The target is a four-helix bundle protein from candidate-phyla bacteria: MEKEQFSKEMCERTLKFGADAATACAKLPDKTEADILGEMIVRCASLAGASYRAACKSSSGKDFLSRLEETERLSNEAKHLMEVLQLAGLEKEGLFNELVKEAGAISQICGSAIKSTREKFTAYKDKNKKENLKAAV

The starting design is a 94-residue minibinder: SFLSRPHPFPQAAGWYLLNGDDLDLKAMSKSERRSLLRMVKADQEETEAYRDEVRRERREEDDEEELEELEELEDEYEFFLFVLPELIRKIERA

Predicted structure:
């Protein structure tokens, strides 16, 4: 199992998420509030996929975390905007139900990776502190 | 210059970090775990080589700004070399 294999699957998943969001938004009614929400949703969903792909090609640990945090934020924003759209009665019969679930899933995947990375960095810093203390003795 | 070149991000470390706390290594076959172990060990050796190259460049550099960048880069590779043995142990225990 390789990083490229896992990353390819998620890159395809986040690309599909953007495409499905755009497809669903094309079915929205011709109203100003639907136009505004639809534009924002397509932008957030598309940029989430782009940010995830950037994380997979990052050049540093800082860049990796920053890109995952951006992906998480964009996914959460897309989810929120879709929920606003649903509560405002601007969708037909649950059109966005699966997209809301997918936005949440992408966000949770990113959040878990961010948390795990931070915990490992803390453990690394703690080990370095102990090693530096030993060298000084 | 050395710092202007792309520096590889260790792929096995990245994969480990992306999967979070729980990899279901026991769900993998014995053959799959052996293949994974070989790839992770190769990634570790490559990461060690890059870390050693950064150390050599740091010893030769006089510019304060470049030294700070090299020190940051070295610390990033040292973090990955802290993480990769943990992954190796988890694969071996499974």
């Amino acid at each position: 199992m390789e990083k490229e294999q896992f990353s390819k699957e998620m890159c395809e998943r986040t690309l599909k998420f953007g495409a499905d969001a755009a497809t669903a938004c094309a079915k929205l009614p011709d109203k100003t509030e639907a136009d505004i929400l639809g534009e924002m949703i397509v932008r957030c969903a598309s940029l989430a996929g782009a940010s995830y792909r950037a994380a997979c090609k990052s050049s540093s640990g800082k860049d990796f975390l920053s890109r995952l945090e951006e992906t998480e934020r964009l996914s959460n924003e897309a989810k929120h905007l879709m929920e606003v759209l649903q509560l405002a009665g601007l969708e037909k019969e649950g059109l966005f139900n699966e997209l809301v679930k997918e936005a949440g899933a992408i966000s949770q995947i990113c959040g878990s990776a961010i948390k795990s990375t931070r915990e490992k960095f803390t453990a690394y810093k703690d080990k370095n502190k102990k090693e530096n203390l030993k060298a000084a003795v | 210059s050395f710092l202007s070149r792309p520096h590889p991000f260790p792929q096995a470390a990245g994969w480990y970090l992306l999967n979070g706390d729980d990899l279901d290594l026991k769900a993998m076959s014995k053959s799959e775990r052996r293949s994974l172990l070989r790839m992770v060990k190769a990634d570790q050796e490559e990461t060690e080589a890059y870390r050693d190259e950064v150390r050599r460049e740091r010893r030769e550099e006089d510019d304060e700004e470049e030294l700070e960048e090299l020190e940051e880069l070295e610390d990033e590779y040292e973090f990955f070399l802290f993480v990769l043995p943990e992954l190796i142990r988890k694969i071996e225990r499974a």

The site spans the target's N-terminus (Met1 to Ser7), a loop and its flanking helices (Ala55 to Phe64), and a helical face (Ser112 to Lys127). Every structure and outcome here is computed, and none is confirmed by experiment.

Each candidate modifies the best design so far, and its mutations carry forward only where stated. Mutated residues always belong to the binder, and the residues they touch belong to the target.

## Candidate 1

Problem. Leu18 packs against Phe64 and Leu68, while Phe80 grazes Gly61. What is your verdict on alanine in place of Leu18 and tryptophan in place of Phe80?

Solution. Unfavourable; predicted binding goes down. Ala18 only brushes Phe64, Ile109 and Ala113, and Trp80 rests on Gly61. The bulky indole may fit poorly there, but the two effects are not separated.

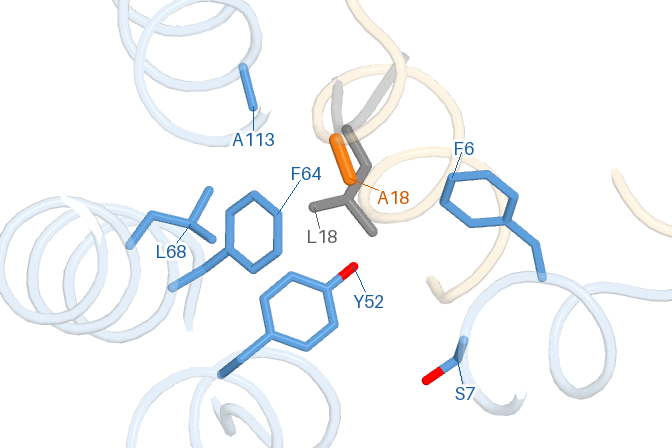
Alanine in place of Leu18 near Phe64 and Leu68, with the old side chain gray, the new one orange and target residues blue. Only one of the repeated predictions is pictured each time, with dashes for its possible hydrogen bonds; the description keeps to bonds found in a majority of the models.

## Candidate 2

Problem. Leu36 grazes Met1, and Glu86 forms a salt bridge with Lys120. Does valine in place of Leu36, with arginine in place of Glu86, weaken the interaction?

Solution. Yes, the modelled interaction weakens. Val36 meets Met1, but Arg86 sits near the positive Lys127. Target Lys120 loses both the bridge and its hydrogen bond with binder Tyr16, so charge reversal is a plausible cause.

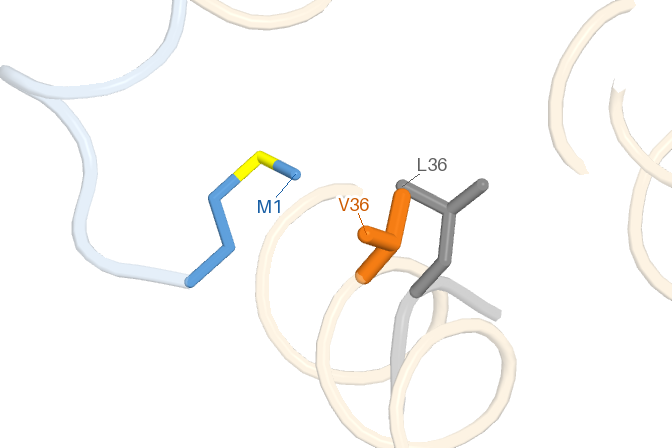
Valine in place of Leu36, beside target Met1.

## Candidate 3

Problem. Phe80 grazes Gly61, and Phe82 lies against Ala123, Tyr124 and Lys127. Explain what glutamate in place of Phe80 and histidine in place of Phe82 do to binding.

Solution. They greatly impair predicted binding. Glu80 makes no lasting contact, His82 keeps only Tyr124, and binder Asp75 loses its hydrogen bond to that tyrosine. Lost hydrophobic packing probably outweighs new polar contacts elsewhere.

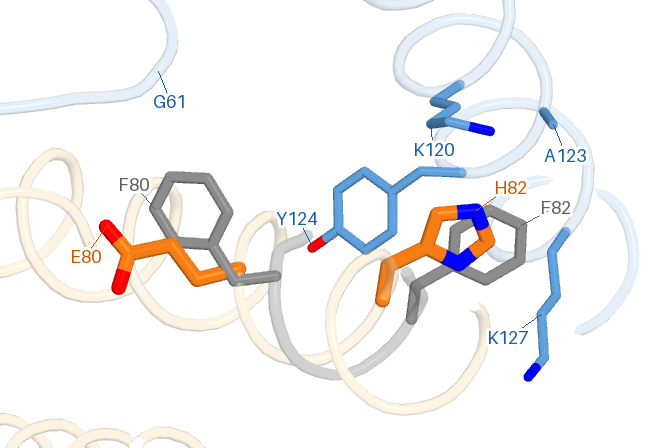
Glutamate in place of Phe80 and histidine in place of Phe82, with target Gly61 and Tyr124.

## Candidate 4

Problem. Met39 touches Met1 and Glu2, while Phe79 nestles among Lys120, Phe121 and Tyr124. Should we worry about leucine in place of Met39 and tyrosine in place of Phe79?

Solution. Yes, binding is predicted to worsen sharply. The binder cannot be placed reliably, so its contacts are unknown. One guess is that the hydrophobic niche at position 79 cannot accommodate a hydroxyl.

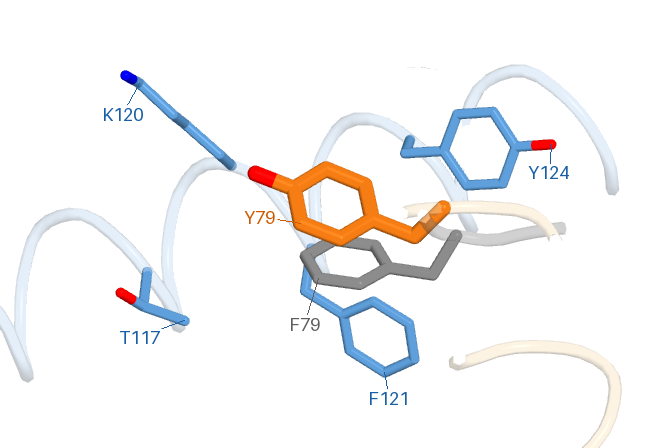
Tyrosine in place of Phe79, with target Lys120, Phe121 and Tyr124.

## Candidate 5

Problem. Phe9, in a loop, touches Ser60 and Phe64, and Glu78 touches Tyr124. What binding change follows from tryptophan in place of Phe9 and leucine in place of Glu78?

Solution. None. Predicted binding is about the same, so neither is kept. Trp9 also reaches Ser58, Ser59 and Gly61, and Leu78 stays on Tyr124. Broader contact need not be better contact.

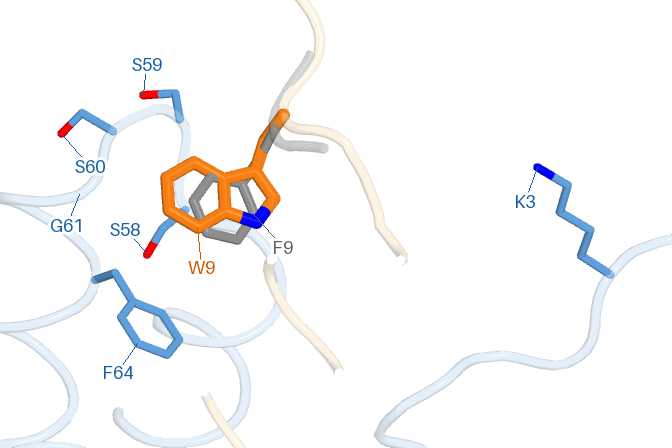
Tryptophan in place of Phe9, with target Ser58 to Gly61 and Phe64.

## Candidate 6

Problem. Leu18 packs against Phe64 and Leu68. Glu76 touches Ser60 and hydrogen-bonds to the Gly61 backbone. How would you judge alanine in place of Leu18 and asparagine in place of Glu76?

Solution. Favourable; predicted binding goes up, and both carry forward. Ala18 brushes Phe64 and Ala113, Asn76 keeps Ser60, and the backbone of binder Leu17 gains a hydrogen bond to target Ser116. Smaller side chains may let the binder settle closer. Candidate 1 also has Ala18, so the partner mutations seem to make the difference.

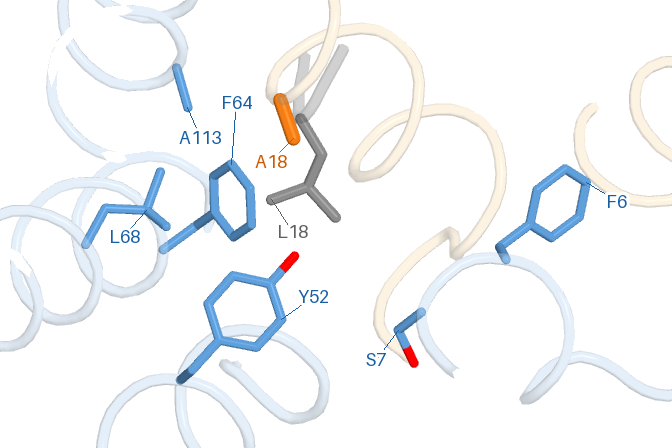
Alanine in place of Leu18, with target Phe64, Leu68 and Ala113.

## Candidate 7

Problem. Besides its Ser116 bond, Leu17 touches Phe64, Thr117 and Lys120. Asp22 hydrogen-bonds to Ser112. Do methionine in place of Leu17 and phenylalanine in place of Asp22 weaken the interaction?

Solution. Yes, it is predicted to weaken. Met17 retains only Phe64, Phe22 trades the hydrogen bond for packing against Ile109 and Ser112, and binder Glu86 loses its salt bridge. Flexible methionine may fill leucine's space less well.

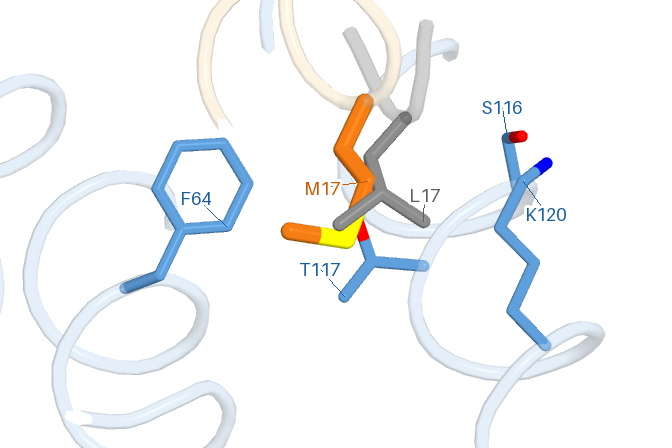
Methionine in place of Leu17, with target Phe64, Ser116, Thr117 and Lys120.

## Candidate 8

Problem. Phe79 and Phe82, on the binder's third helix, together cover Lys120, Phe121, Ala123, Tyr124 and Lys127. Explain the effect of isoleucine in place of Phe79 and glutamine in place of Phe82.

Solution. They severely impair computed binding, and no trustworthy complex emerges. Removing both rings probably strips away much of the packing around target Tyr124.

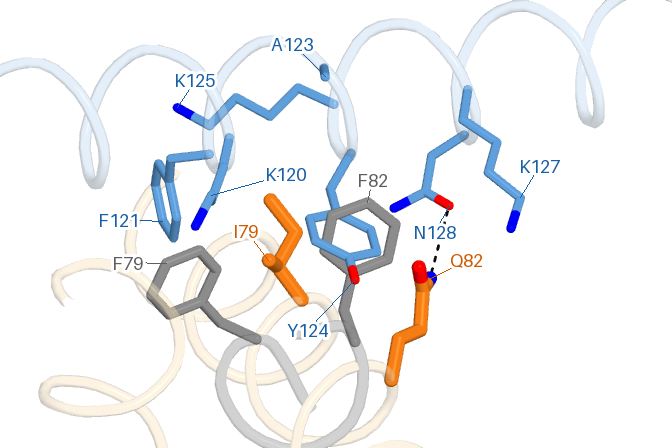
Isoleucine in place of Phe79 and glutamine in place of Phe82, with target Phe121, Tyr124 and Lys127.

## Candidate 9

Problem. Phe79 contacts Lys120, Phe121 and Tyr124, and Glu86 pairs with Lys120. Are methionine in place of Phe79 and isoleucine in place of Glu86 cause for concern?

Solution. Yes, binding is predicted to be far worse. Met79 keeps Phe121 and Tyr124, while Ile86 finds no stable partner. Both positions release target Lys120, which likely contributes.

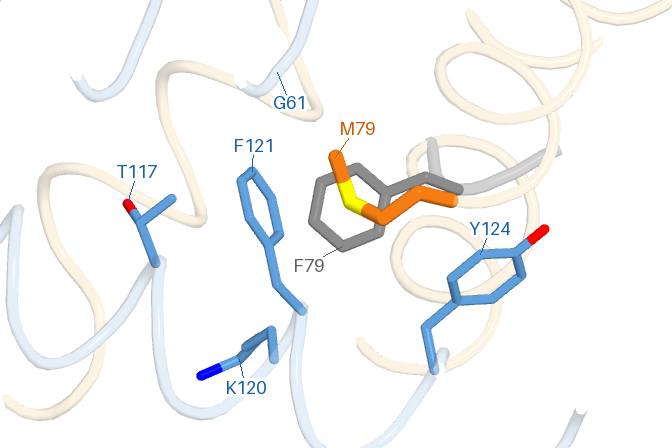
Methionine in place of Phe79, with target Lys120, Phe121 and Tyr124.

## Candidate 10

Problem. Glu46 and Glu86 form salt bridges with Lys3 and Lys120, respectively. What verdict describes the effect of tyrosine in place of Glu46 and tryptophan in place of Glu86?

Solution. Decline. The predicted loss is large, and the binder shifts. Tyr46 has no lasting contact, and Trp86 leans on Lys120. Aromatic packing apparently cannot replace the two charge pairs.

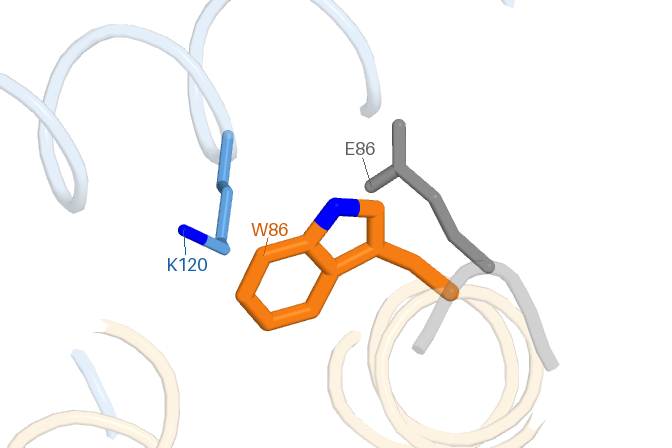
Tryptophan in place of Glu86, beside target Lys120.

## Candidate 11

Problem. Phe9 now touches Cys56, Ser58 and Phe64, while Phe79 meets Lys120, Phe121 and Tyr124. What is your verdict on tyrosine in place of Phe9 and leucine in place of Phe79?

Solution. Strongly unfavourable; predicted binding falls, with no dependable structure to inspect. Position 9 tolerates another aromatic in candidate 5, so suspicion falls more on losing the ring at 79.

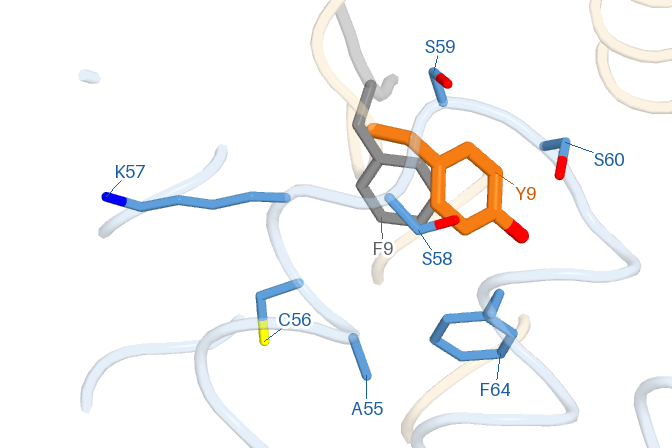
Tyrosine in place of Phe9, with target Cys56, Ser58 and Phe64.

## Candidate 12

Problem. Ala12 sits against Phe6, and Phe82 against Ala123, Tyr124 and Lys127. Does valine in place of Ala12, with methionine in place of Phe82, weaken the interaction?

Solution. Yes, the prediction is much weaker, and the binder's placement is uncertain. Valine may crowd target Phe6, or methionine may lack the flat surface that position 82 needs.

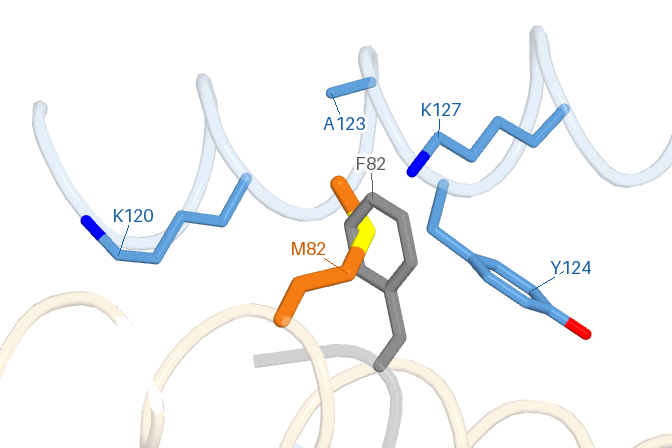
Methionine in place of Phe82, with target Ala123, Tyr124 and Lys127.

## Candidate 13

Problem. In the binder's opening loop, Phe2 has no stable contact, and His7 skims Ser58 and Ser59. Explain what isoleucine in place of Phe2 and arginine in place of His7 do to binding.

Solution. They enhance predicted binding and join the best design so far. Ile2 stays free, while Arg7 settles on Ser59, as do binder Tyr77 and Phe80. Closer enclosure of this target loop may explain the gain, though neither mutation is tested alone.

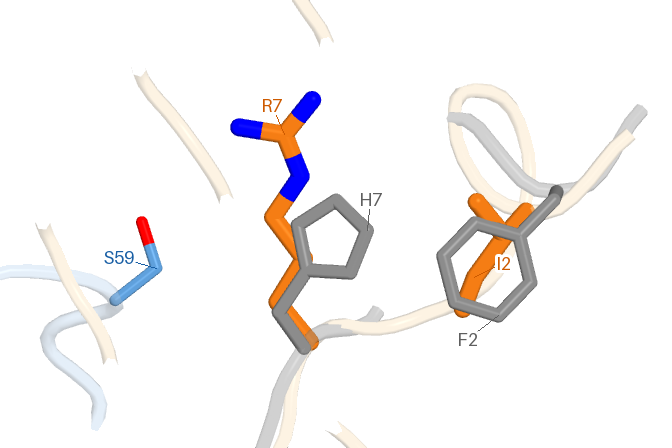
Arginine in place of His7 and isoleucine in place of Phe2, with target Ser59.

## Candidate 14

Problem. Glu46 pairs with Lys3, and Asn76 rests on Ser60. Should we worry about arginine in place of Glu46 and alanine in place of Asn76?

Solution. Yes, binding is predicted to worsen greatly. Neither new residue holds the target. Binder Arg7 loses its packing, and binder Tyr16 and Leu17 lose hydrogen bonds. Removing a salt bridge and a loop contact together may loosen the wider interface.

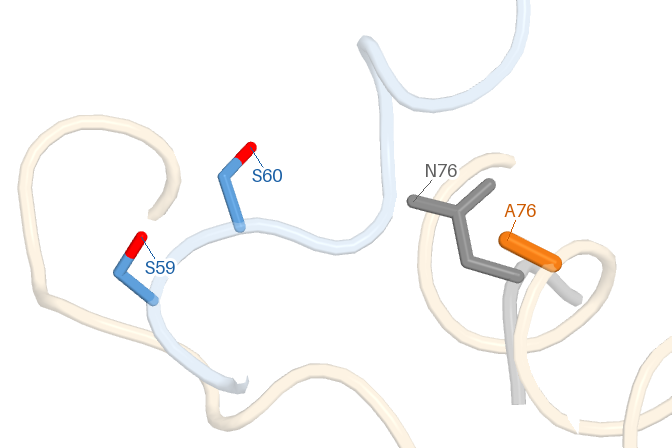
Alanine in place of Asn76, with target Ser59 and Ser60.

## Candidate 15

Problem. Leu17 contacts Phe64, Ser116, Thr117 and Lys120, and Met39 now touches Met1 and Phe6. Give a verdict on the effect of tryptophan in place of Leu17 and phenylalanine in place of Met39.

Solution. Decline. Computed binding drops steeply. Trp17 keeps its neighbours but loses the Ser116 hydrogen bond, Phe39 meets Lys3 and Phe6, and binder Gln11 and Ala12 leave target Phe6. The bulky rings may wedge the binder's first helix away.

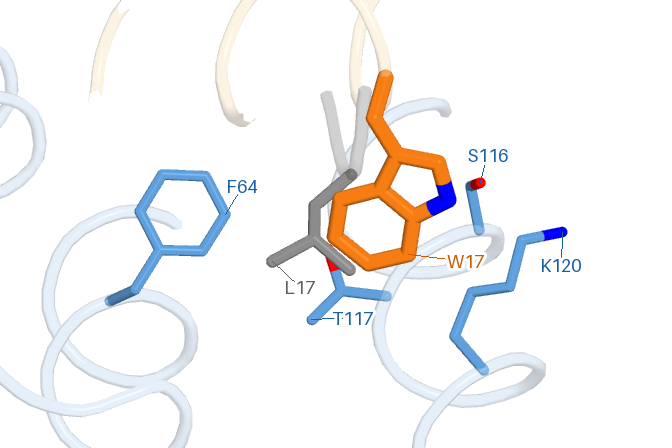
Tryptophan in place of Leu17, with target Phe64, Ser116, Thr117 and Lys120.

## Candidate 16

Problem. Phe9 lies against Cys56, Lys57, Ser58 and Phe64, while Gly14, in the first helix, scarcely reaches Phe64. How would you judge threonine in place of Phe9 and leucine in place of Gly14?

Solution. Favourable; predicted binding goes up, and both carry forward. Thr9 touches Lys57 and hydrogen-bonds to its backbone, while Leu14 covers Cys56, Ser58 and Phe64. The pair seems complementary: leucine inherits the ring's packing and suits a helix better than glycine, and threonine adds a polar anchor.

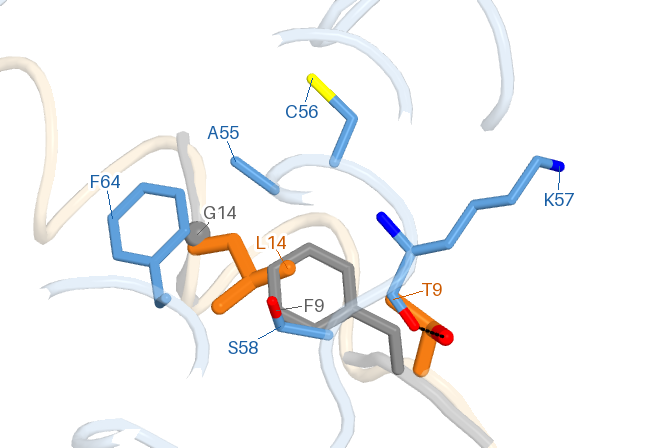
Threonine in place of Phe9 and leucine in place of Gly14, with target Cys56, Lys57 and Phe64.

## Candidate 17

Problem. Leu17 contacts Phe64, Ser116, Thr117 and Lys120, and Phe79 touches Gly61, Lys120, Phe121 and Tyr124. Do valine in place of Leu17 and isoleucine in place of Phe79 weaken the interaction?

Solution. Yes, the modelled interaction weakens. Val17 keeps its contacts and adds a backbone hydrogen bond with Thr117. However, Ile79 loses Gly61 and Lys120, and binder Asp22 and Asp75 lose hydrogen bonds. Isoleucine's shorter reach is a likely contributor.

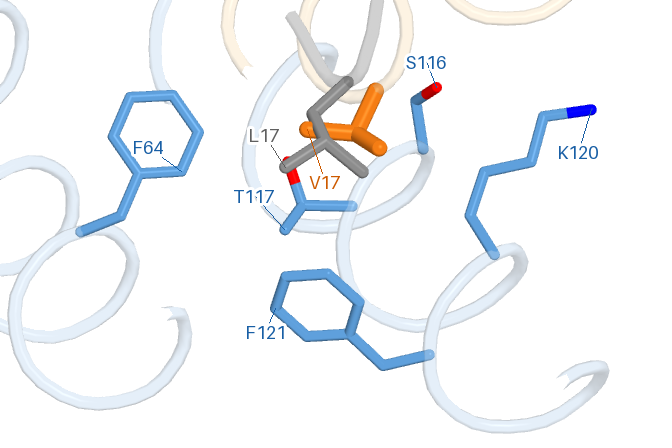
Valine in place of Leu17, with target Phe64, Ser116, Thr117 and Lys120.

## Candidate 18

Problem. Ala18 brushes Phe64 and Ala113, and Phe82 covers Ala123, Tyr124 and Lys127. Explain the effect of proline in place of Ala18 and tryptophan in place of Phe82.

Solution. They impair predicted binding. Pro18 packs more closely and Trp82 keeps the same partners, but binder Tyr16 releases target Lys120, and binder Gln11 loses its hydrogen bond to target Cys56. Proline may distort the helix that carries both of these binder residues.

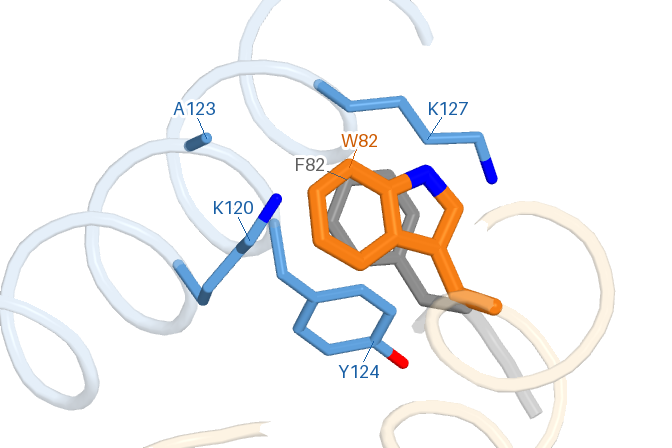
Tryptophan in place of Phe82, with target Ala123, Tyr124 and Lys127.

## What the target wants

The best design overall is candidate 16, which includes the mutations of candidates 6 and 13 and has a confidently modelled interface. It is predicted to bind far better than the start.

Its sequence is: SILSRPRPTPQAALWYLANGDDLDLKAMSKSERRSLLRMVKADQEETEAYRDEVRRERREEDDEEELEELEELEDNYEFFLFVLPELIRKIERA

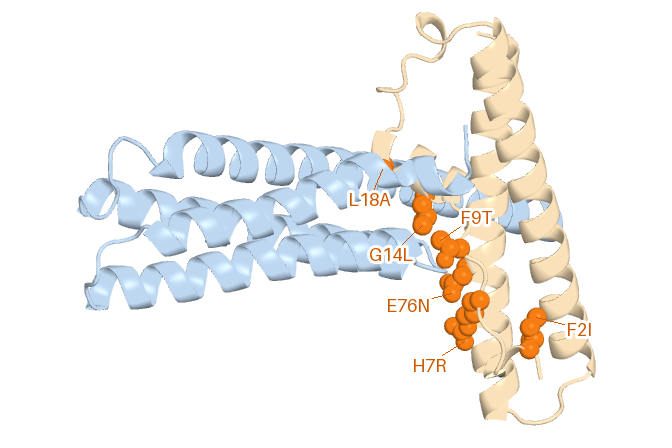
The final complex, with the target pale blue, the binder pale orange and side chains that differ from the start as orange spheres.

Because the mutations come in pairs, preferences at single positions are inferences. The predictions favour phenylalanines at binder positions 79 and 82 around target Tyr124, and glutamates at 46 and 86 facing target Lys3 and Lys120. Near target Phe64 they favour medium-sized hydrophobic side chains, as in binder Leu14 and Leu17, with alanine tolerated at 18. Along target Lys57 to Ser60 they favour the binder's polar Arg7, Thr9 and Asn76, alongside its Phe80.

They argue against replacing the rings at 79 and 82, removing or reversing the charges facing the lysines, and introducing large rings at 17 and 39 or proline at 18. Extra contact tends not to pay when it costs existing hydrogen bonds or the hold on target Lys120.